# Mutating a minibinder against a DUF6566 domain-containing protein

The target is a DUF6566 domain-containing protein from Pseudomonadota.

Target sequence: MASSLQVGKYLISPIIRTLGPDRWSAAVSIRSGRGSMTHDRVMRLQPVFGNRDDAARHATEHGLAWIDAAGAAPMPSLATP

Starting minibinder sequence: MREVKRALERAIYVMETGGLDREQLVQKVMEMIMLVLDVPPTRAARRIMRDFLRLHRAAERISVGELRRRLYRLMKRLRPIVEAEVRLQQ

In silico complex, binder last:
Amino acid sequence: MASSLQVGKYLISPIIRTLGPDRWSAAVSIRSGRGSMTHDRVMRLQPVFGNRDDAARHATEHGLAWIDAAGAAPMPSLATP
Amino acid sequence: MREVKRALERAIYVMETGGLDREQLVQKVMEMIMLVLDVPPTRAARRIMRDFLRLHRAAERISVGELRRRLYRLMKRLRPIVEAEVRLQQ
Repeated sequence: MASSLQVGKYLISPIIRTLGPDRWSAAVSIRSGRGSMTHDRVMRLQPVFGNRDDAARHATEHGLAWIDAAGAAPMPSLATP
Repeated sequence: MREVKRALERAIYVMETGGLDREQLVQKVMEMIMLVLDVPPTRAARRIMRDFLRLHRAAERISVGELRRRLYRLMKRLRPIVEAEVRLQQ
């Protein structure tokens, strides 16, 4: 099961669930930080996917896009996780 | 929320009957994470979500017995959170 992707300080993990034949829902979790100072974020994707691999791929892509946007935005989470 | 409660109780029943292997337990962890996404994000819901996410990430490096035990404990902790939300949404 290929699942997690490490990107810098972030660990992206797809979370997928079958809804029946050829129907898959997905979410992505993004962990930042190490040891006792970690933060987890989970985001549900809206589409229902036709197969497991598409669900996992889109979840990973969504996580990557979030990391890109987070790096560009000065948010309250500027404190290192 | 009644649908979330029913799904949680079915999952607990399955855990109590035993017999799940590692892959099935990992799938059940992911099911619980998806279930908690449907719960209003109170402080309690956020805390238990964090614990499910930690378990998901640890699942490949702990024993099957420990995975089963920790998952079951989290499901039981989730039960009162879900019950409280059912009452609020009646």

All structures and binding effects described here, however plausible, come from prediction and have not been measured.

## M34H

Computed binding goes up with M34H, in the binder's second helix. The methionine lies against target strand residues I15, R17, S25, A26 and A27, and its backbone hydrogen-bonds to target R44. Histidine keeps all of this and adds a hydrogen bond to the backbone of I15, which probably outweighs binder E31 losing touch with target R17. The mutation is carried forward.

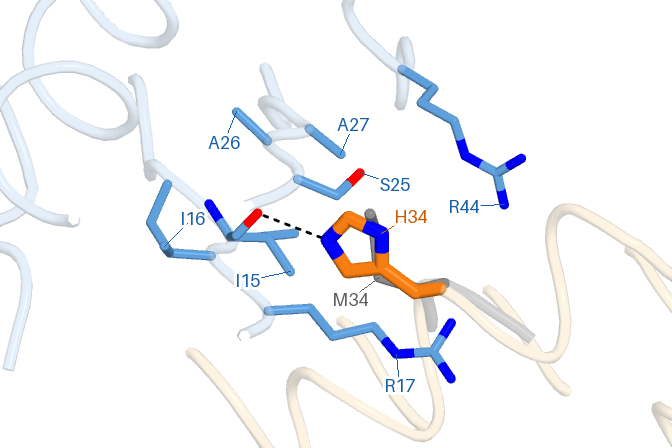
M34H beside target I15, R17, S25, A27 and R44, with the old side chain gray, the new one orange and target residues blue. Here and below, any dashes link polar atoms that lie close in one sampled model; the discussion ignores those that don't recur across predictions.

## I33L, L37I, D38L and R57H

Combining I33L, L37I, D38L and R57H sends computed binding sharply down, and the variant cannot be placed reliably on the target. In the best design so far, binder I33 touches target I15, L37 meets target V42 and R44, and D38 and R57 form salt bridges with target R44 and D40. Losing both bridges while reshaping two hydrophobic side chains may be too much, but their effects cannot be separated.

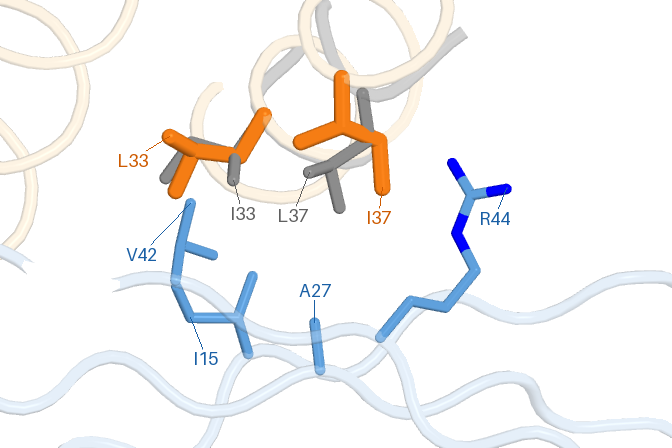
L37I and I33L laid onto the earlier design's pose, near target I15, V42 and R44.

## I33M, L53F, R54E and R57T

With I33M, L53F, R54E and R57T, computed binding falls far, leaving no trustworthy model of the complex. Besides altering the contact with target I15, the set changes three residues in the binder's third helix: L53 against target D40, R54 grazing target T38, and R57 paired with D40. Crowding by phenylalanine or the lost charge pair could each contribute.

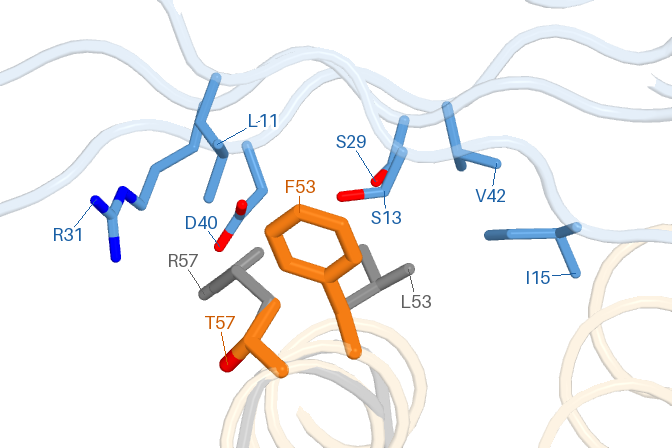
L53F and R57T overlaid on the earlier design's pose, near target S29, R31, D40 and V42.

## E60T

E60T alone takes computed binding a long way down. The glutamate, in the third helix, rests against target M1, and with threonine the binder's position becomes uncertain. A β-branched residue may suit the helix less well, but one contact with the target's terminus hardly explains so large a loss.

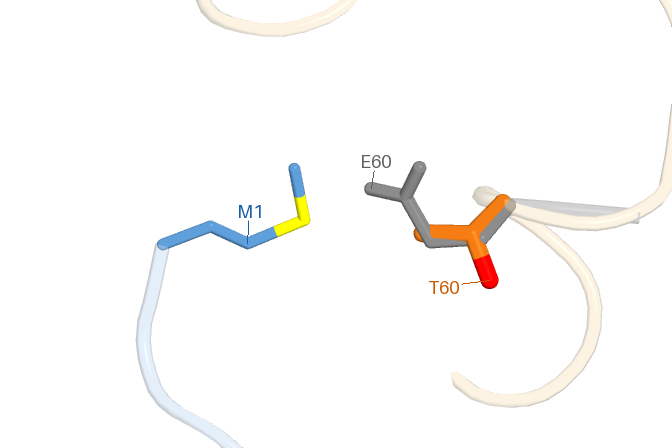
E60T placed on the earlier design's pose, beside target M1.

## V26I, D38S, R54L and E60Q

Computed binding drops steeply for V26I, D38S, R54L and E60Q together, and no dependable pose emerges. Binder V26 and E60 both touch target M1, while R54 only brushes target T38. The clearest chemical loss is at binder position 38, where serine cannot form a salt bridge with target R44, though its share of the result is unknown.

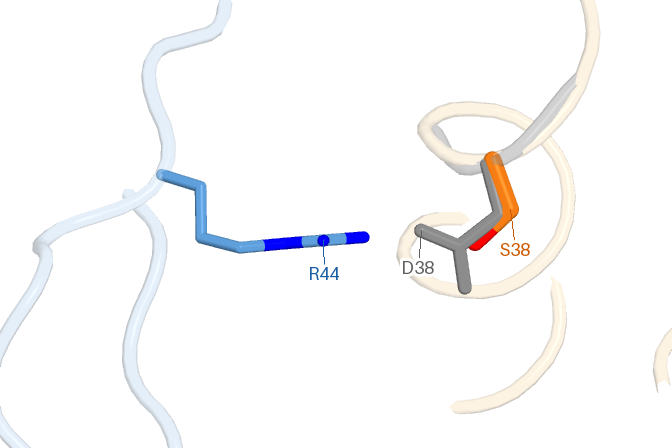
D38S superimposed on the earlier design's pose, beside target R44.

## V26G, Q27I, R57Y and E60I

V26G, Q27I, R57Y and E60I leave computed binding about level. Binder positions 26 and 60 let go of target M1, position 27 loses its hydrogen bond to the backbone of target I16, and binder M49 parts from target V42.

Gains elsewhere appear to compensate. R57 pairs with target D40 but sits close to the like charge of target R31. The neutral tyrosine gives up both interactions, lies across target L11, S13, S29 and R31, and hydrogen-bonds to S29. Binder H56 also gains a hydrogen bond to target S13 and contact with I15. The variant is not kept.

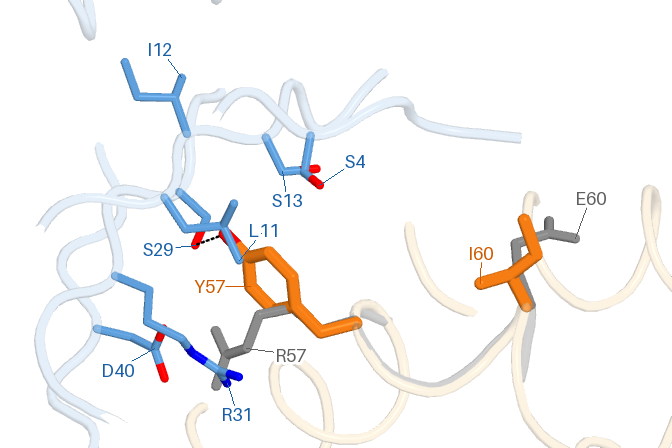
R57Y and E60I with target L11, S13, S29, R31 and D40.

## M30F

M30F brings computed binding down heavily. The methionine, in the second helix, leans on target I15, whereas the phenylalanine variant has no convincing bound arrangement. A rigid ring may fit poorly where a slender, flexible chain can adapt.

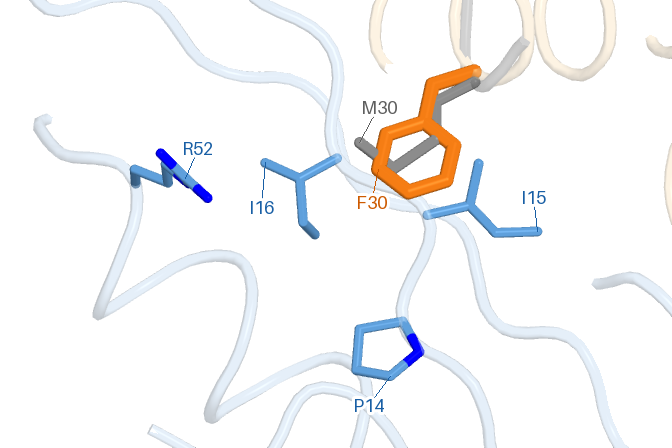
M30F near target P14, I15, I16 and R52.

## I33Y

Computed binding goes far down with I33Y, and the modelled complex becomes unreliable. Binder I33 supplies another hydrophobic contact with target I15. Tyrosine is much larger and carries a polar hydroxyl, so it plausibly overfills this part of the interface.

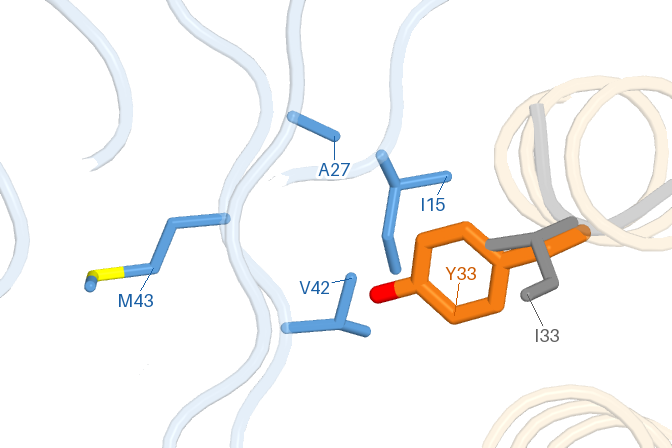
I33Y laid onto the earlier design's pose, near target I15, A27 and V42.

## M49Y

The variant M49Y shows a large fall in computed binding. Methionine reaches from the binder's third helix to target V42, but with tyrosine the prediction settles on no clear pose. The ring may be too bulky, either for the interface or for the binder's own fold.

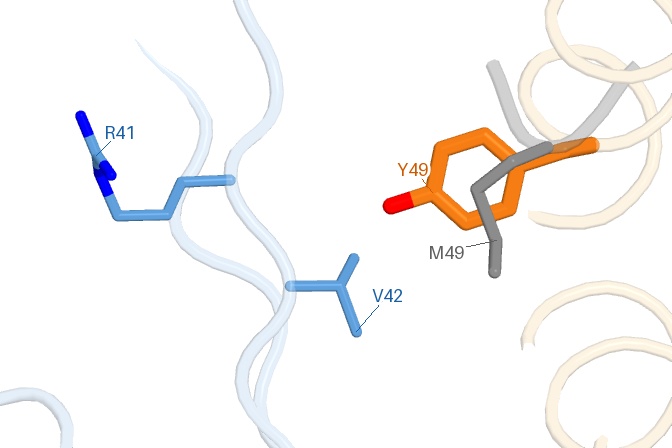
M49Y beside target R41 and V42.

## M30F, H34V, L53Y and R57D

Together, M30F, H34V, L53Y and R57D drive computed binding far down, with no credible placement of the binder. M30F already does this alone. In addition, valine cannot make the hydrogen bond from binder H34 to the target's I15 backbone, tyrosine adds bulk beside target D40, and aspartate replaces D40's positive partner with a like charge.

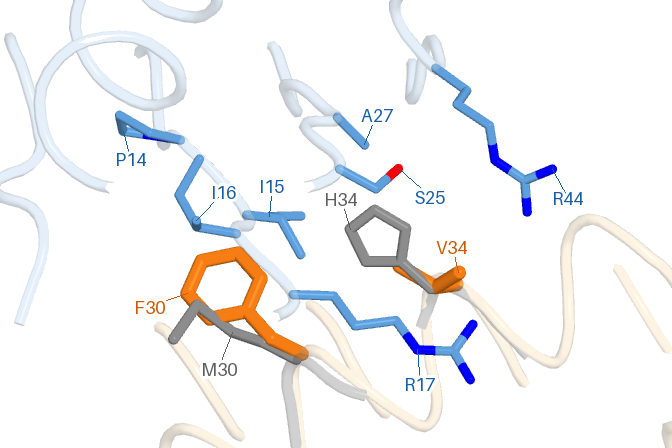
H34V and M30F overlaid on the earlier design's pose, near target I15, R17, S25 and A27.

## Q27E

Computed binding is essentially unchanged by Q27E. Binder Q27 hydrogen-bonds to the backbone of target I16, while glutamate finds no lasting partner on the target. That bond therefore seems to contribute little. The best design so far still carries only M34H.

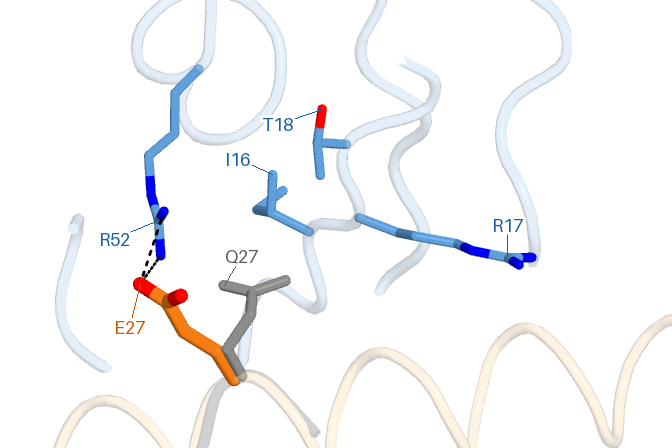
Q27E near target I16, R17, T18 and R52.

## M49R

M49R makes computed binding go down by a wide margin. Arginine fails to keep the methionine's contact with target V42, and a new contact between binder M30 and target I16 does not compensate. The V42 contact also disappears in the variant containing R57Y without a net cost, so its loss may not be the whole explanation. Positive charge may be unwelcome near this arginine-rich face of the target.

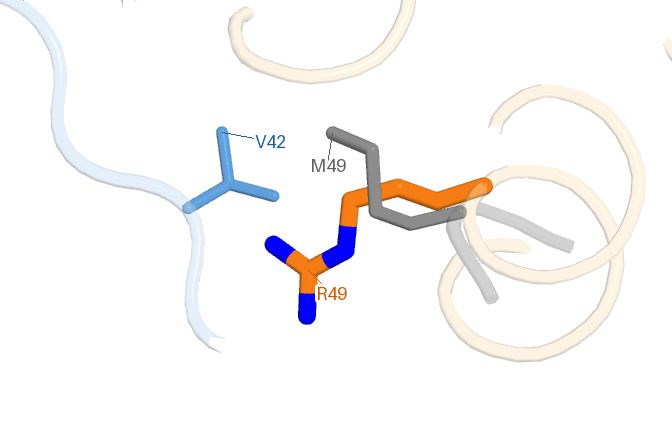
M49R beside target V42.

## L53I

L53I lowers computed binding. Leucine touches target D40, while isoleucine touches S29, D40 and V42. Binder M30 also reaches target I16, and binder R54 and R57 gain hydrogen bonds to target T38 and S29. These added contacts do not explain the decline, though isoleucine's weaker preference for helices might. A more extensive interface is not necessarily a more favorable one.

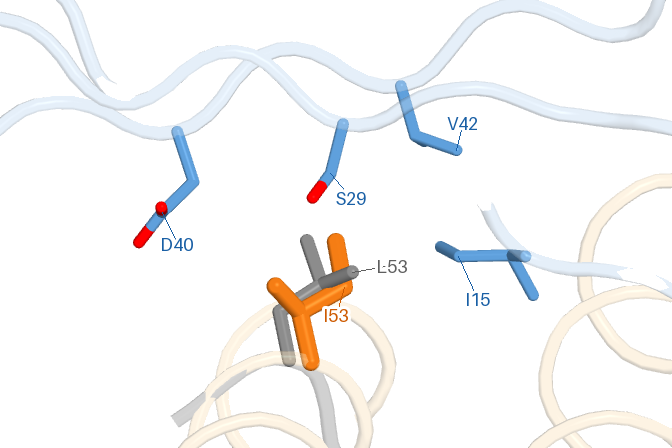
L53I among target I15, S29, D40 and V42.

## Q27N, M30Q, H34E and R57V

Computed binding plunges with Q27N, M30Q, H34E and R57V, and the binder's location is left in doubt. The set changes both binder residues that hydrogen-bond to the target backbone at I15 and I16, makes position 30 more polar, and removes the salt bridge to target D40. Replacing the extensively engaged H34 is a plausible cause, but it is not tested alone.

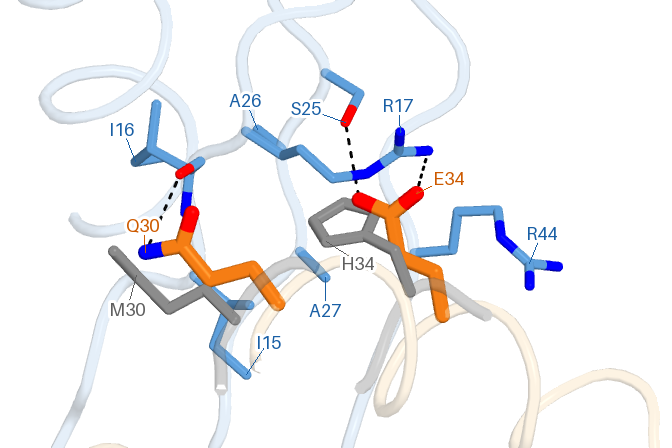
H34E and M30Q near target I15, I16, R17, S25 and R44.

## M30L

For M30L, computed binding is far down and no reliable pose remains. Leucine is hydrophobic like methionine, yet evidently does not substitute for it against target I15. Taken with M30F, this suggests that the site cares about shape and reach, preferring an unbranched stem.

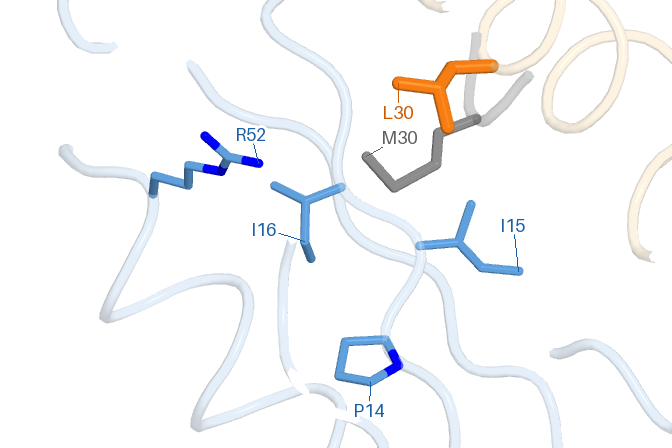
M30L near target P14, I15, I16 and R52.

## M30E, H34F, L37D and M49R

The combination of M30E, H34F, L37D and M49R pushes computed binding steeply down, without yielding a dependable complex. It puts charges on binder residues that touch target I15 and V42, and phenylalanine cannot make the side-chain hydrogen bond of H34. Because M49R is very damaging alone, the result says little about the other three mutations.

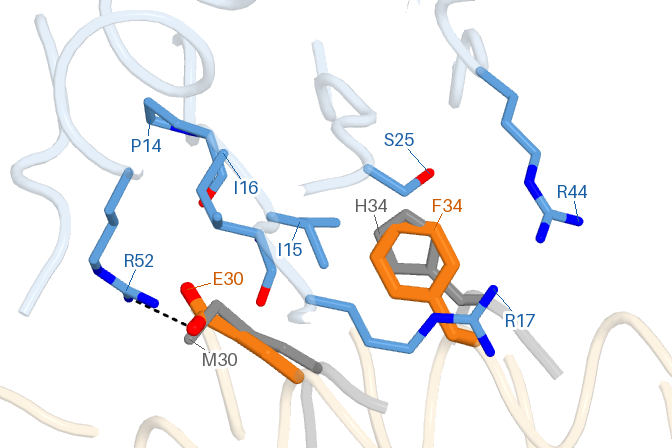
H34F and M30E near target I15, R17, R44 and R52.

## M30E

On its own, M30E raises computed binding. Glutamate keeps the methionine's contact with target I15 and adds a salt bridge to R52, in a target helix. It seems to offer what phenylalanine and leucine lack: a slim stem with a negative tip. Binder H56 gains contact with target M1, while Q27 loses its apparently dispensable bond to target I16. M30E joins M34H in the best design so far.

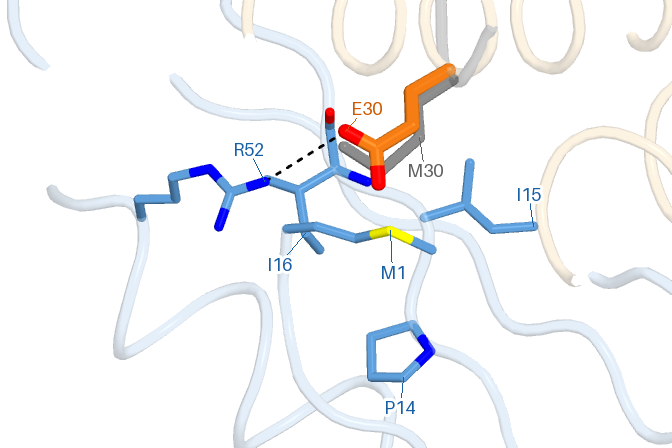
M30E with target M1, I15, I16 and R52.

## V26I, R54E, H56F and R57H

Computed binding goes up with V26I, R54E, H56F and R57H. Binder I26 retains the contact with target M1, and F56 extends the reach of H56 from M1 to target S13 and I15. Where R54 only skims target T38, E54 forms a salt bridge with target R31. H57 still touches R31, now without arginine's repulsion, and trades the salt bridge with target D40 for hydrogen bonds to D40 and S29. Binder E30 also gains a hydrogen bond to the backbone of target I16.

Better charge matching around R31 is a likely contributor, although no single mutation can be credited. V26I, R54E and R57H each occur in earlier unfavorable sets, which shows how little a group reveals about its members. All four are carried forward.

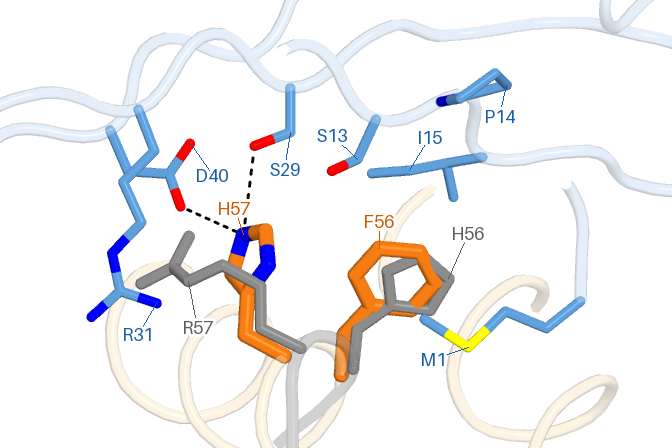
R57H and H56F with target M1, S13, I15, S29, R31 and D40.

## E23V, E30D, L37V and R50F

E23V, E30D, L37V and R50F send computed binding far down, and the predicted pose is no longer trustworthy. Binder E23 and R50 have no consistent partners on the target. The other two mutations shorten engaged side chains: aspartate may be unable to span target I16 and R52, and valine may fall short of target V42 and R44. The causes remain unresolved, and the variant is not kept.

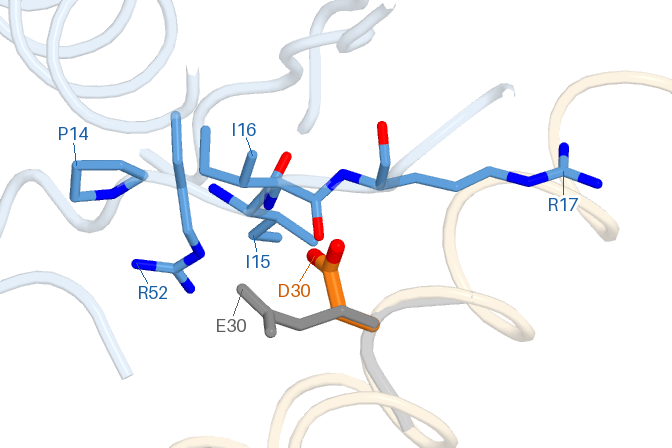
E30D placed on the earlier design's pose, near target I15, I16 and R52.

## The resulting design

The best design overall carries V26I, M30E, M34H, R54E, H56F and R57H. Its computed binding is far above that of the starting design, and its interface is predicted with confidence.

Final sequence: MREVKRALERAIYVMETGGLDREQLIQKVEEMIHLVLDVPPTRAARRIMRDFLELFHAAERISVGELRRRLYRLMKRLRPIVEAEVRLQQ

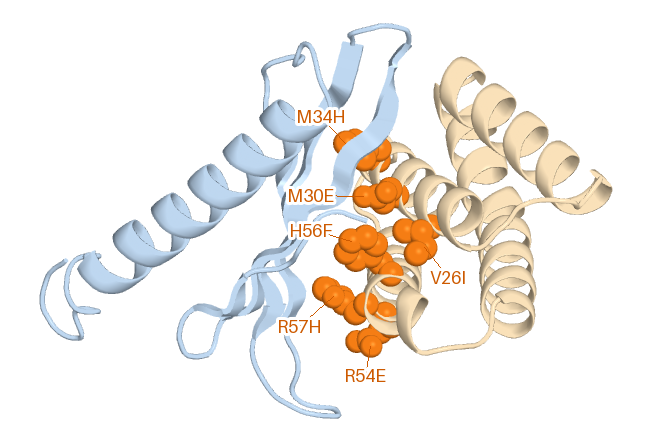
The whole final complex, with the target pale blue, the binder pale orange and side chains that differ from the start as orange spheres.

## What this target wants from a binder

The predictions favor two helices laid across the target's strands, surrounding I15 and meeting nearby arginines with acidic side chains. The best-supported choices are binder H34, which covers the strand surface while hydrogen-bonding to the I15 backbone, and binder E30, which touches I15 while reaching target R52. The favored design also keeps aliphatic I33 and L37 against target I15 and V42, L53 against D40 and V42, and acidic D38 opposite R44.

Supported only as a group are an acid at binder position 54 for target R31, a neutral hydrogen-bonding ring at 57 for S29 and D40, an aromatic at 56 over S13 and I15, and isoleucine at 26 beside M1.

The predictions disfavor phenylalanine or leucine at binder position 30, tyrosine at 33, tyrosine or arginine at 49, isoleucine at 53 and threonine at 60. Position 27 appears more forgiving. Elsewhere, even a seemingly conservative swap can lower computed binding, so side-chain shape deserves as much attention as charge and hydrophobicity.